# Editing a minibinder against a bacterial HEAT repeat protein

The binder covers a mostly helical surface near the N-terminus of its target, a bacterial HEAT repeat domain-containing protein. Aliphatic and aromatic side chains make up much of this surface, with charged and polar residues among them.

Target sequence: MDDRPDDRYERALMEGLRHPRPDIAQTCAWILGQRRVRAAVPALLAALEARSCDIDVQAAIVTALGRIGDPRAFATLARVARQGAVPVRRVALAALWAIDQERARPVLEDVLATDSSAGVRSEAARLLREETPGARARSSPS

Starting minibinder, 85 residues: DEEIKERVEKLYNEKMESLEKIMDKNAGDDPPLAKIMESIMKFSSKKVQEYGRKDPEKAELYINYFTDVVEAFLEFLIRIAEEEQ

Folding the sequences together gives this model.
Amino acid sequence: MDDRPDDRYERALMEGLRHPRPDIAQTCAWILGQRRVRAAVPALLAALEARSCDIDVQAAIVTALGRIGDPRAFATLARVARQGAVPVRRVALAALWAIDQERARPVLEDVLATDSSAGVRSEAARLLREETPGARARSSPS
Amino acid sequence: DEEIKERVEKLYNEKMESLEKIMDKNAGDDPPLAKIMESIMKFSSKKVQEYGRKDPEKAELYINYFTDVVEAFLEFLIRIAEEEQ
């Protein structure tokens, strides 16, 4: 619906995702998420792949994608939730949950059962406890 | 201690005044830009206060760092927006 930017500053923010200074790139991602700029989702996804060595930038991008809530991000975030650095995996779980609880549930349950990080497992458990009451019977993690 | 606190407060006020002048000059007639920069200013101010409380010995460093980030970000947004004209 509103997938094209109408504001030149929104385009500038998307360009800033590639800024050489990581703090600028993080701020750009944060603002795009805060303003829920759906037109930025492709740029955020591309930057997530391009910034593989910038853990803090990746975490900011993932957080922004969760705030925007666009389903186009789900598959990438599911991969990141299993394959990213610990801080990125944690925020990816929250982003998946924010986008689609039903699709995210099996990912969170798998992570809770298998992730090597106590912090990541704890985040998965926290999110699963916040599920809408009565929406579905809780399956046992393995 | 008290002398250090006064120096830190003076630096903070000087930097915030400088940022306000820059914002008035560049964003005064540009509501979308002003709105974005207002959010960044609030975020930066909270970070300066938070980090300064946890590590008072580095308060001046945090003030300079976060205000430099705000200035760099404003310059970046304006430059990119002008290049797209």
């Amino acid at each position: 619906m509103d997938d094209r930017p109408d504001d030149r500053y929104e385009r500038a923010l998307m360009e800033g995702l590639r800024h050489p200074r990581p703090d600028i790139a993080q701020t750009c991602a944060w603002i795009l998420g805060q303003r829920r700029v759906r037109a930025a989702v492709p740029a955020l996804l591309a930057a997530l792949e391009a910034r593989s060595c910038d853990i803090d930038v990746q975490a900011a991008i993932v957080t922004a994608l969760g705030r925007i809530g666009d389903p186009r991000a789900f598959a990438t975030l599911a991969r990141v939730a299993r394959q990213g650095a610990v801080p990125v995996r944690r925020v990816a779980l929250a982003a998946l949950w924010a986008i689609d609880q039903e699709r995210a549930r099996p990912v969170l349950e798998d992570v809770l059962a298998t992730d090597s990080s106590a912090g990541v497992r704890s985040e998965a458990a926290r999110l699963l406890r916040e599920e809408t009451p009565g929406a579905r019977a809780r399956s046992s993690p393995s | 201690d008290e002398e250090i606190k006064e120096r830190v407060e003076k630096l903070y006020n000087e930097k915030m005044e400088s940022l306000e002048k820059i914002m008035d000059k560049n964003a005064g007639d540009d509501p979308p830009l002003a709105k974005i920069m207002e959010s960044i200013m609030k975020f930066s101010s909270k970070k300066v206060q938070e980090y300064g409380r946890k590590d008072p010995e580095k308060a001046e460093l945090y003030i300079n760092y976060f205000t430099d980030v705000v200035e760099a970000f404003l310059e970046f947004l304006i430059r990119i927006a002008e290049e797209e004209q």

The binder meets the target with its second and third helices and the loop leading into helix 2. Each design below edits the parent, meaning the best sequence so far, and is compared with it. Structures and outcomes are computed, not measured, so every verdict on binding is a prediction from a modeled interface.

## 1. Val69→Ile

Val69→Ile is predicted to leave binding about the same. Binder position 69, in helix 3, rests against target Asp23 with either side chain. Isoleucine is one carbon larger but finds no new partner, and the starting sequence remains the parent.

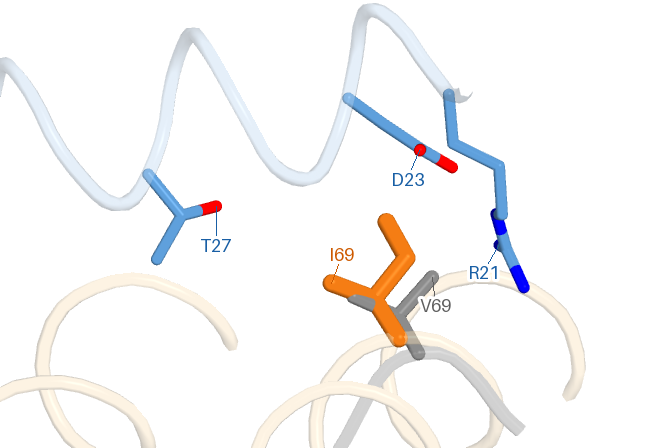
Val69→Ile, with the old side chain in gray, the new one in orange, and target Arg21, Asp23 and Thr27 in blue. These views use one predicted model apiece and draw its polar contacts as dashes; the text goes by what most predictions agree on, which may be fewer bonds.

## 2. Ala72→Ser

Ala72→Ser makes no appreciable difference to predicted binding. The alanine, in helix 3, only grazes target Arg21 and Ile24, whereas serine forms a hydrogen bond with Arg21. A hydroxyl must give up water to make such a bond, so gain and cost may cancel. The edit is dropped.

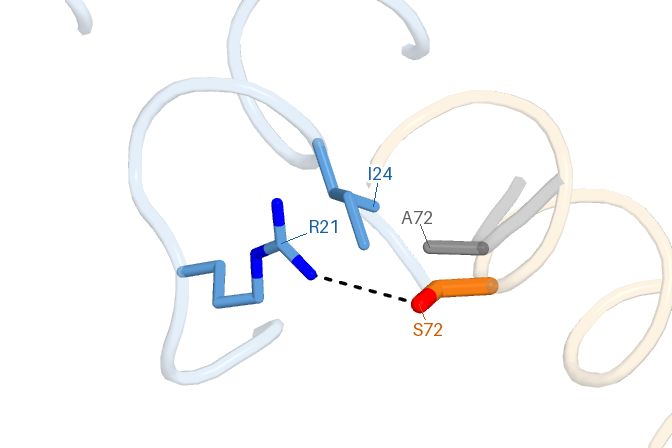
Ala72→Ser beside target Arg21 and Ile24.

## 3. Ile40→Val and Val69→Ile

Together, Ile40→Val and Val69→Ile are predicted to strengthen binding. Binder residue 40, in helix 2, still lies against target Thr27 and Ile31, and residue 69 still meets target Asp23.

Since Val69→Ile was neutral alone, the gain appears to need Val40, either by itself or in partnership with Ile69. A smaller side chain may let the helices settle more comfortably, though the unchanged contacts cannot confirm this. This design becomes the parent.

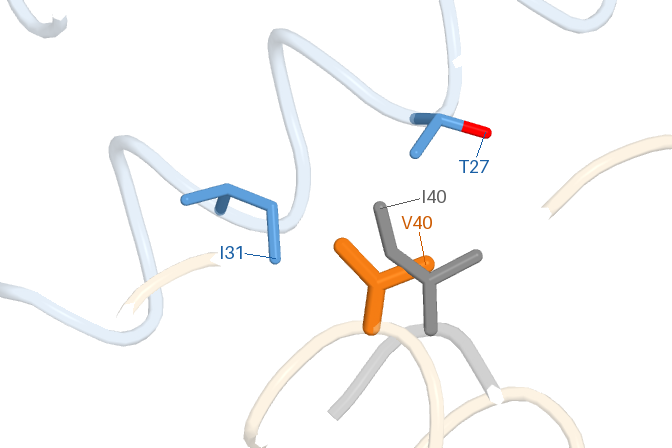
Ile40→Val with target Thr27 and Ile31.

## 4. Pro32→Glu and Lys47→Trp

Pairing Pro32→Glu with Lys47→Trp is predicted to weaken binding greatly. Early in helix 2, Glu32 keeps the proline's contacts with target Asp6 and Tyr9, but it brings a negative charge close to that aspartate. Farther along the helix, neither lysine nor tryptophan at position 47 holds a lasting contact with the target. Binder Val40 also loses touch with target Ile31.

Charge repulsion is plausible, but this design cannot separate the two edits. Neither is kept.

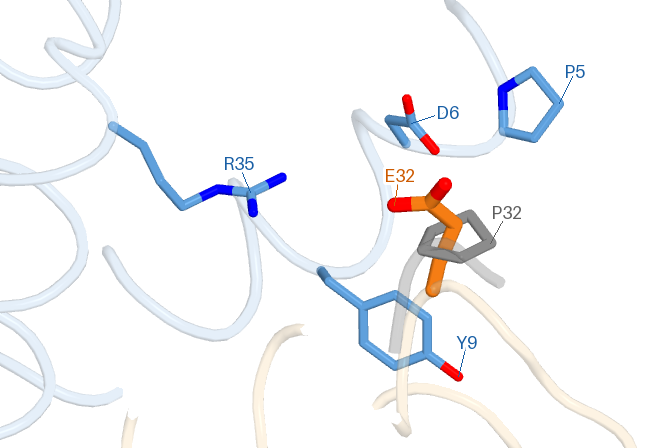
Pro32→Glu among target Pro5, Asp6, Tyr9 and Arg35.

## 5. Pro32→Leu and Phe76→His

With Pro32→Leu and Phe76→His, predicted binding is far weaker. Leu32 touches target Asp6 and Tyr9 as proline does. In helix 3, His76 retains the phenylalanine's contacts with target Gly16 and His19 and adds a hydrogen bond to the backbone of target Ala12.

The extra bond does not rescue the pair. Losing proline's rigidity near the helix start could be costly, as could placing a more polar ring against the target. The parent stands.

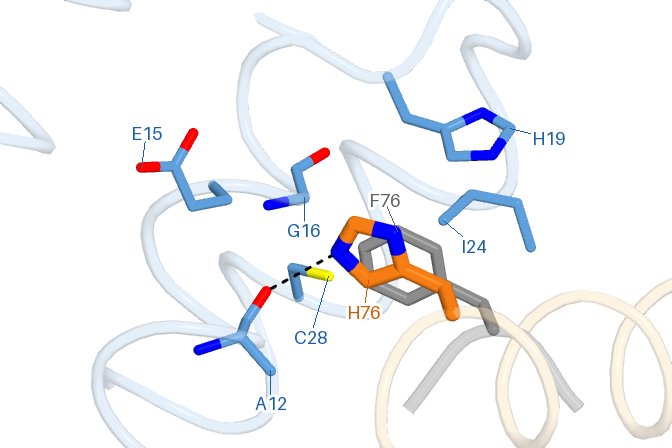
Phe76→His with nearby target residues, including Ala12, Gly16 and His19.

## 6. Lys47→Trp

Lys47→Trp alone is predicted to weaken binding sharply. Neither side chain engages the target consistently, so the contacts do not explain the loss. The edit is discarded, but it changes the reading of design 4: because tryptophan here is enough for a large drop, that result is no proof against Glu32.

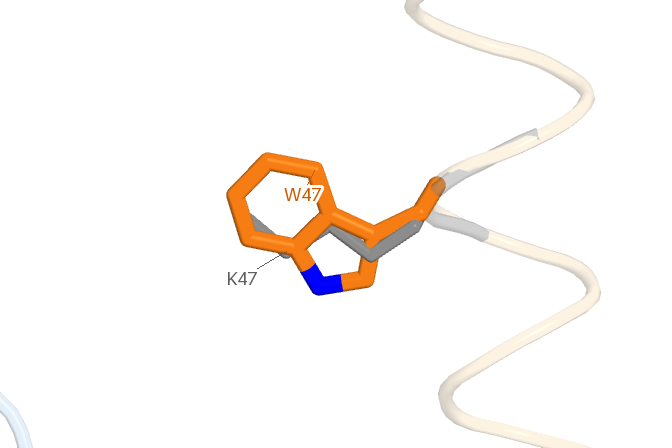
Lys47→Trp, with no target residue near enough to be drawn.

## 7. Ile36→Val and Phe43→Trp

A large loss of binding is predicted for Ile36→Val with Phe43→Trp. In the parent's helix 2, Ile36 leans on target Tyr9 and Phe43 on target Trp30. The edited binder cannot be placed reliably on the target, so its contacts are unknown. Shrinking one side chain may leave a gap, while enlarging the other may crowd the interface. Both edits are dropped.

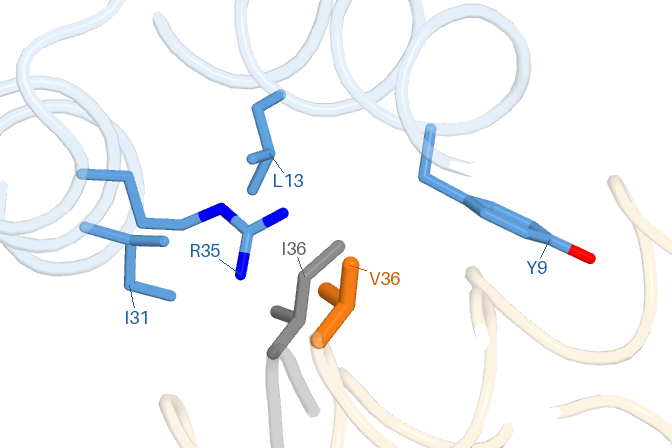
Ile36→Val amid target Tyr9, Leu13, Ile31 and Arg35.

## 8. Ser39→Leu, Lys46→Leu and Glu84→Ser

The combination of Ser39→Leu, Lys46→Leu and Glu84→Ser is predicted to strengthen binding. In helix 2, Ser39 hardly reaches target Ile31, but leucine nestles against Trp30, Ile31 and Arg35. Leu46 brushes target Trp30, where the lysine had no stable partner. At the end of helix 3, Glu84 sits near the like charge of target Glu15, and serine removes that pairing without making a lasting contact.

Other contacts appear too: binder Ile36 with target Leu13, binder Lys42 with target Trp30, and binder Phe43 with target Gln26. Better nonpolar coverage and less repulsion probably help, although no edit is isolated. All three pass into the new parent.

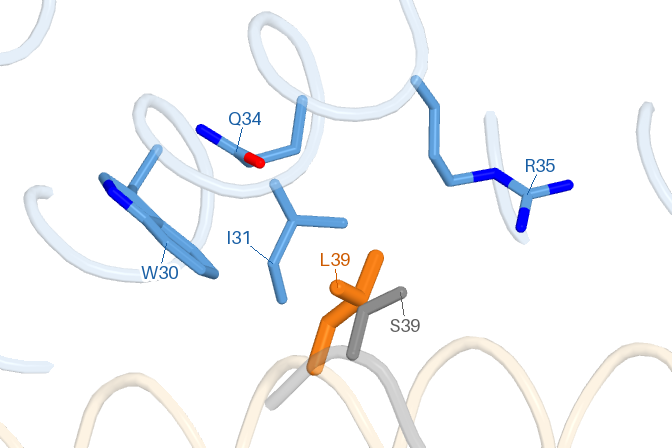
Ser39→Leu with target Trp30, Ile31, Gln34 and Arg35.

## 9. Asp30→Ile and Leu77→Ile

Asp30→Ile plus Leu77→Ile is predicted to weaken binding severely. Both parent residues touch target Tyr9: Asp30 from the loop, with a hydrogen bond, and Leu77 from helix 3. No trustworthy arrangement of the new complex emerges. Isoleucine cannot supply aspartate's side-chain hydrogen bonding, and its branch next to the backbone suits a helix less well than leucine's shape. Either could matter, and the parent is retained.

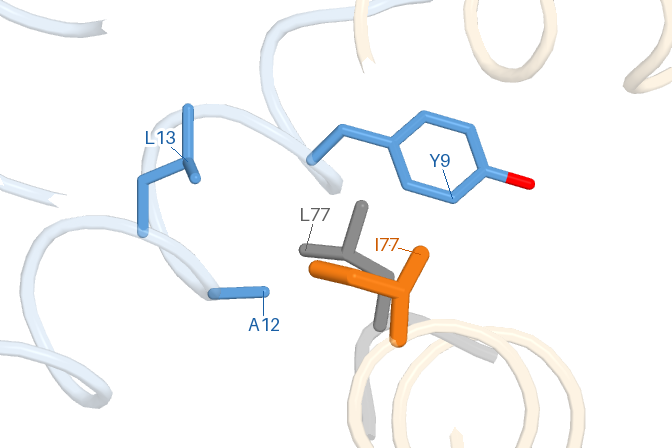
Leu77→Ile near target Tyr9, Ala12 and Leu13.

## 10. Asp30→His, Leu33→Met and Phe76→Tyr

Predicted binding falls steeply with Asp30→His, Leu33→Met and Phe76→Tyr. His30 keeps a hydrogen bond to target Tyr9 but loses the packing against it, while Met33 in helix 2 touches that tyrosine as leucine does. Tyr76 still meets target His19, but trades packing against Ala12 and Gly16 for hydrogen bonds to their backbone.

Elsewhere, binder Tyr65 loses its bond to target Asp23, and binder Ala81 leaves target Tyr9. As in design 5, a more polar ring at position 76 accompanies a loss, which suggests a preference for nonpolar packing without isolating it. None of the edits is kept.

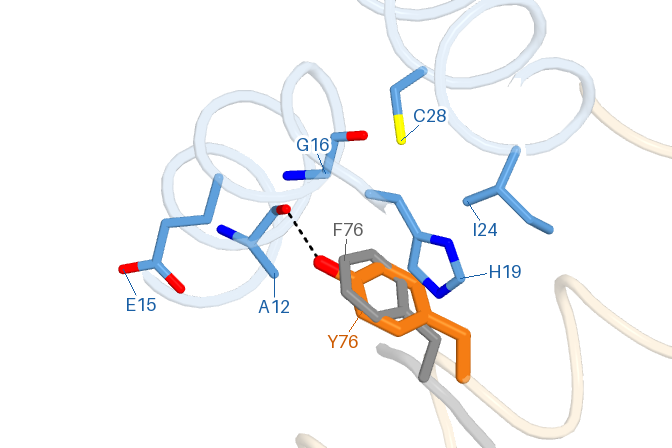
Phe76→Tyr and its target neighbors, including Ala12, Gly16 and His19.

## 11. Lys47→Trp

On the current parent, Lys47→Trp is again predicted to weaken binding greatly. Both side chains only skim target Gln26, yet the contacts that binder Ile36, Lys42 and Phe43 gained in design 8 disappear. This hints that the edit shifts how helix 2 sits on the target. Lysine stays.

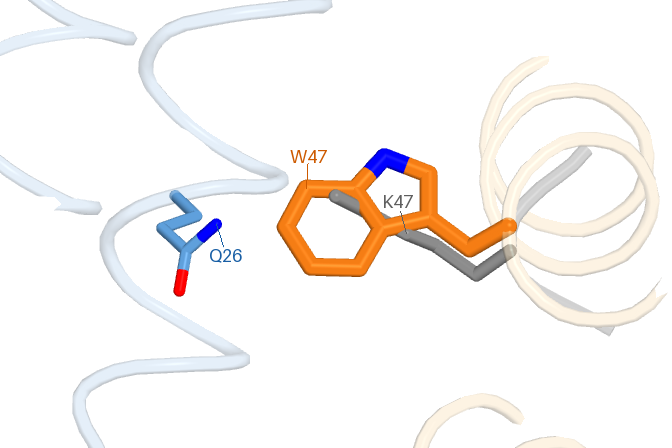
Lys47→Trp beside target Gln26.

## 12. Phe43→Arg, Tyr65→Trp and Ala72→Val

Phe43→Arg, Tyr65→Trp and Ala72→Val together give much weaker predicted binding. In the parent, Phe43 lies across target Gln26, Thr27 and Trp30, Tyr65 in helix 3 hydrogen-bonds to target Asp23, and Ala72 lightly touches target Arg21 and Ile24.

The variant's position on the target is uncertain. Arginine puts a charge where an aromatic ring was packed, and tryptophan lacks tyrosine's hydroxyl, so there are several possible causes. The design is set aside.

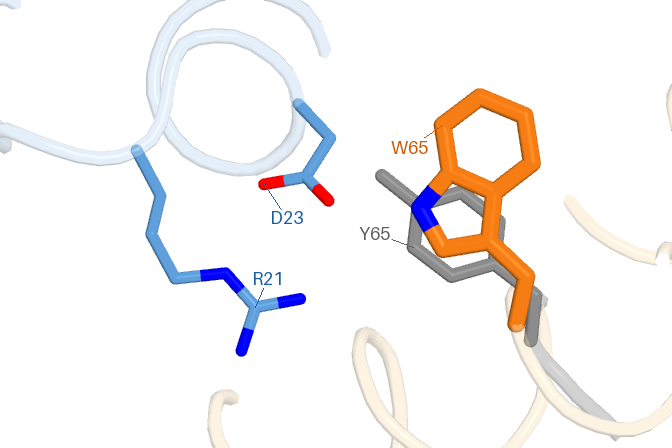
Tyr65→Trp near target Arg21 and Asp23, with the variant laid onto the parent's pose.

## 13. Lys47→Ser

Lys47→Ser is predicted to weaken binding drastically. The lysine makes only glancing contact with target Gln26, yet the serine variant has no dependable docked structure. Since small and large replacements both fare badly, tryptophan's bulk cannot be the whole explanation. Lysine may instead support the binder's own helix or charge balance, and it is retained.

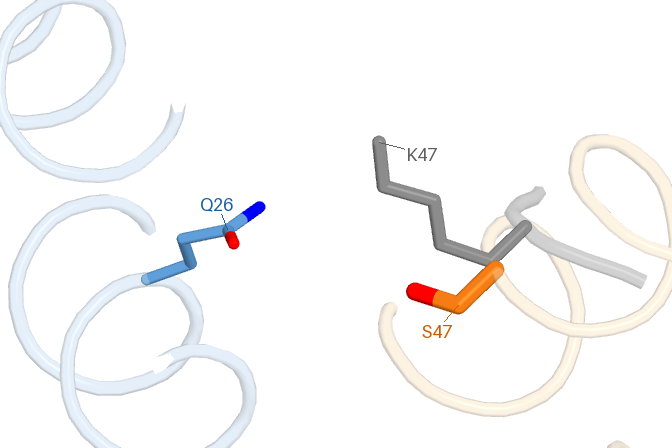
Lys47→Ser next to target Gln26.

## 14. Ala72→Ile

Ala72→Ile is predicted to strengthen binding. Like alanine, isoleucine only just reaches target Arg21 and Ile24, so the contacts offer no clear reason. A larger nonpolar group might shield the edge of the interface or firm up the binder in a way serine does not. Valine appeared here in design 12, but its companion edits could have masked any benefit. Ile72 joins the parent.

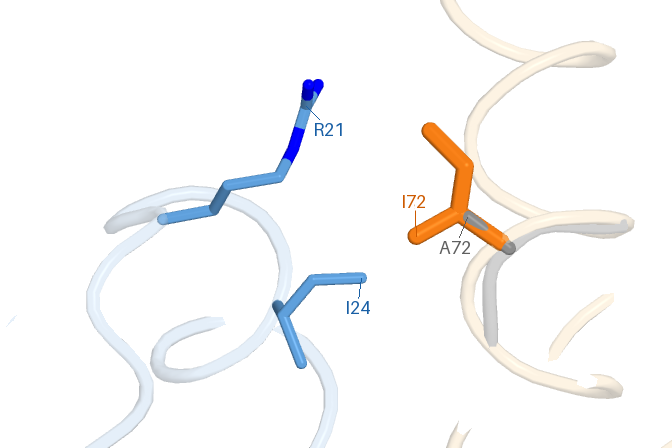
Ala72→Ile with target Arg21 and Ile24.

## 15. Lys47→Trp, Tyr65→Ser and Phe76→Met

Binding is predicted to weaken with Lys47→Trp, Tyr65→Ser and Phe76→Met. Residue 47 loses its faint touch on target Gln26, and Ser65 lacks the tyrosine's hydrogen bond to target Asp23. Met76 keeps target Gly16 but exchanges Ala12 and His19 for Ile24.

Binder Asp68 gains a salt bridge to target Arg21, while binder Phe73 loses target Leu13 and Ile31, suggesting that helix 3 shifts. The loss is milder than with Lys47→Trp alone on earlier parents, but the edits are still rejected.

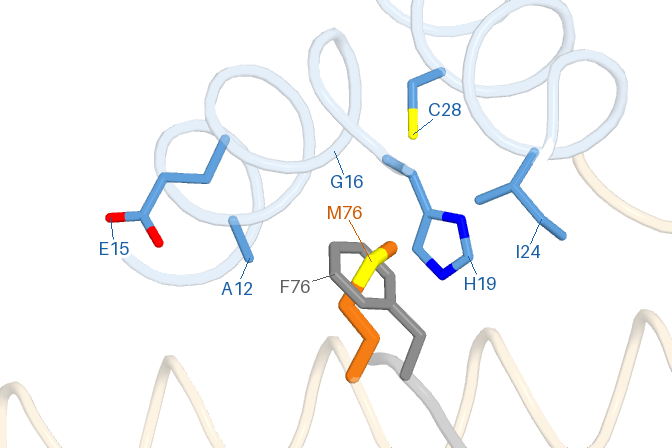
Phe76→Met among target residues including Ala12, Gly16, His19 and Ile24.

## 16. Met23→Ile and Lys47→Trp

For Met23→Ile with Lys47→Trp, the prediction is far weaker binding. Binder Met23, in helix 1, has no persistent target contact, and Lys47 scarcely meets target Gln26. The new complex is too uncertain to interpret. Replacing the lysine could account for the drop, leaving the effect of Ile23 unknown. The parent is unchanged.

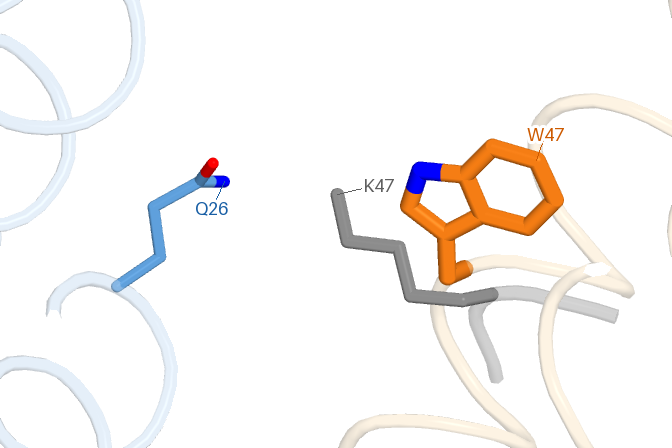
Lys47→Trp with target Gln26.

## 17. Leu33→Met, Lys47→Trp and Ile80→Ala

Leu33→Met, Lys47→Trp and Ile80→Ala are jointly predicted to weaken binding by a wide margin. The parent's Leu33 rests on target Tyr9 and its Ile80, in helix 3, on target Ala12, while Lys47 is at the fringe by target Gln26. The variant finds no convincing placement. Alanine probably gives up useful packing, but that cannot be separated from the other edits, and none is carried forward.

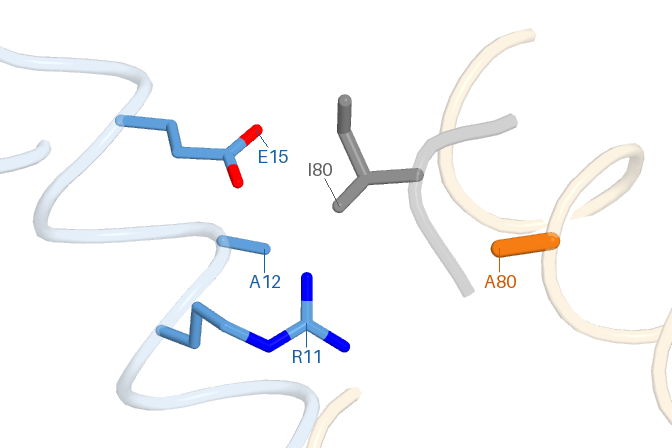
Ile80→Ala near target Arg11, Ala12 and Glu15, with the variant superimposed on the parent's pose.

## 18. Lys35→Glu and Lys47→Trp

Lys35→Glu combined with Lys47→Trp is predicted to weaken binding greatly. In helix 2, Lys35 only brushes target Arg35, whereas glutamate forms a salt bridge with it. Trp47 has no regular target partner, and binder Ile36 loses target Leu13, as in design 11. Any benefit of the charge pairing may be outweighed by the loss of Lys47. Both edits are dropped.

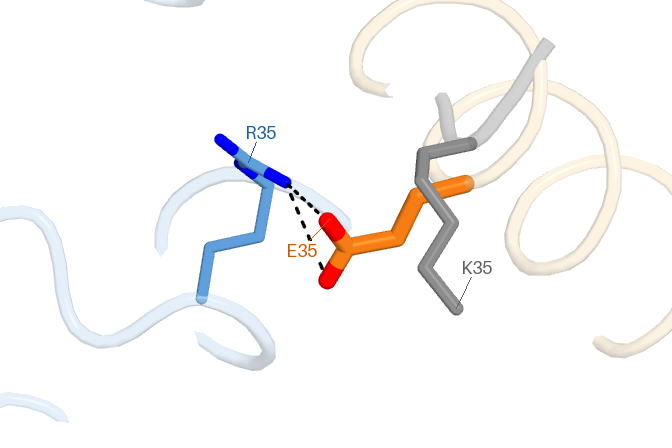
Lys35→Glu beside target Arg35.

## The resulting binder

Design 14 is the best overall and is predicted to bind far more strongly than the starting sequence. It carries Ser39→Leu, Ile40→Val, Lys46→Leu, Val69→Ile, Ala72→Ile and Glu84→Ser, and its interface is modeled with confidence.

Final sequence: DEEIKERVEKLYNEKMESLEKIMDKNAGDDPPLAKIMELVMKFSSLKVQEYGRKDPEKAELYINYFTDIVEIFLEFLIRIAEESQ

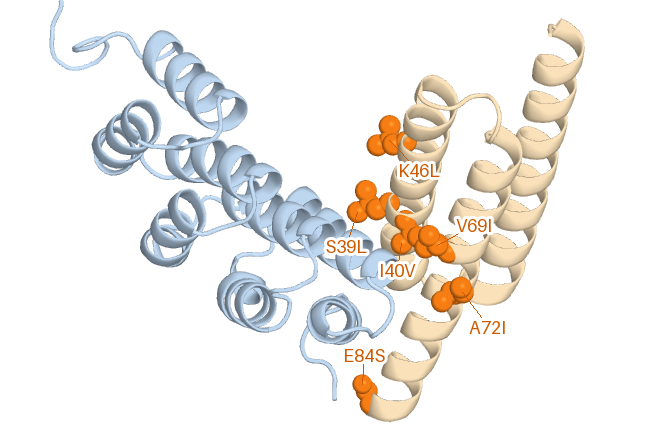
The final complex, with the target in pale blue, the binder in pale orange, and side chains that differ from the start as orange spheres.

## What this target wants from a binder

The predictions favor a largely nonpolar face built from two helices. On helix 3, binder Phe73, which was never edited, spans target Leu13, Ile24, Thr27, Cys28 and Ile31. Binder Phe76 covers target Ala12, Gly16 and His19, with binder Ile80 also against Ala12. On helix 2, the favored set is Ile36, Leu39, a compact Val40 and an aromatic Phe43, which together cover target Tyr9, Leu13, Thr27, Trp30 and Ile31. At the edge, binder position 72 does better with isoleucine than with alanine.

Around this face, the best model keeps selected polar contacts. Binder Asp30 forms a salt bridge with target Arg8 and a hydrogen bond with target Tyr9, whose other neighbors include binder Pro32, Leu33 and Ala81. Binder Tyr65 hydrogen-bonds to target Asp23, with binder Ile69 alongside. An uncharged residue at binder position 84 avoids a like charge near target Glu15.

The clearest thing to avoid is replacing binder Lys47, where both tryptophan and serine are predicted to be very costly despite minimal target contact. More polar rings at position 76 and replacements for binder Asp30, Pro32 or Phe43 also look unfavorable, though they were tried only alongside other edits. No design in which an edited residue gains a hydrogen bond or salt bridge improves on its parent. On this surface, the predictions favor well-fitted nonpolar packing that preserves the existing polar contacts.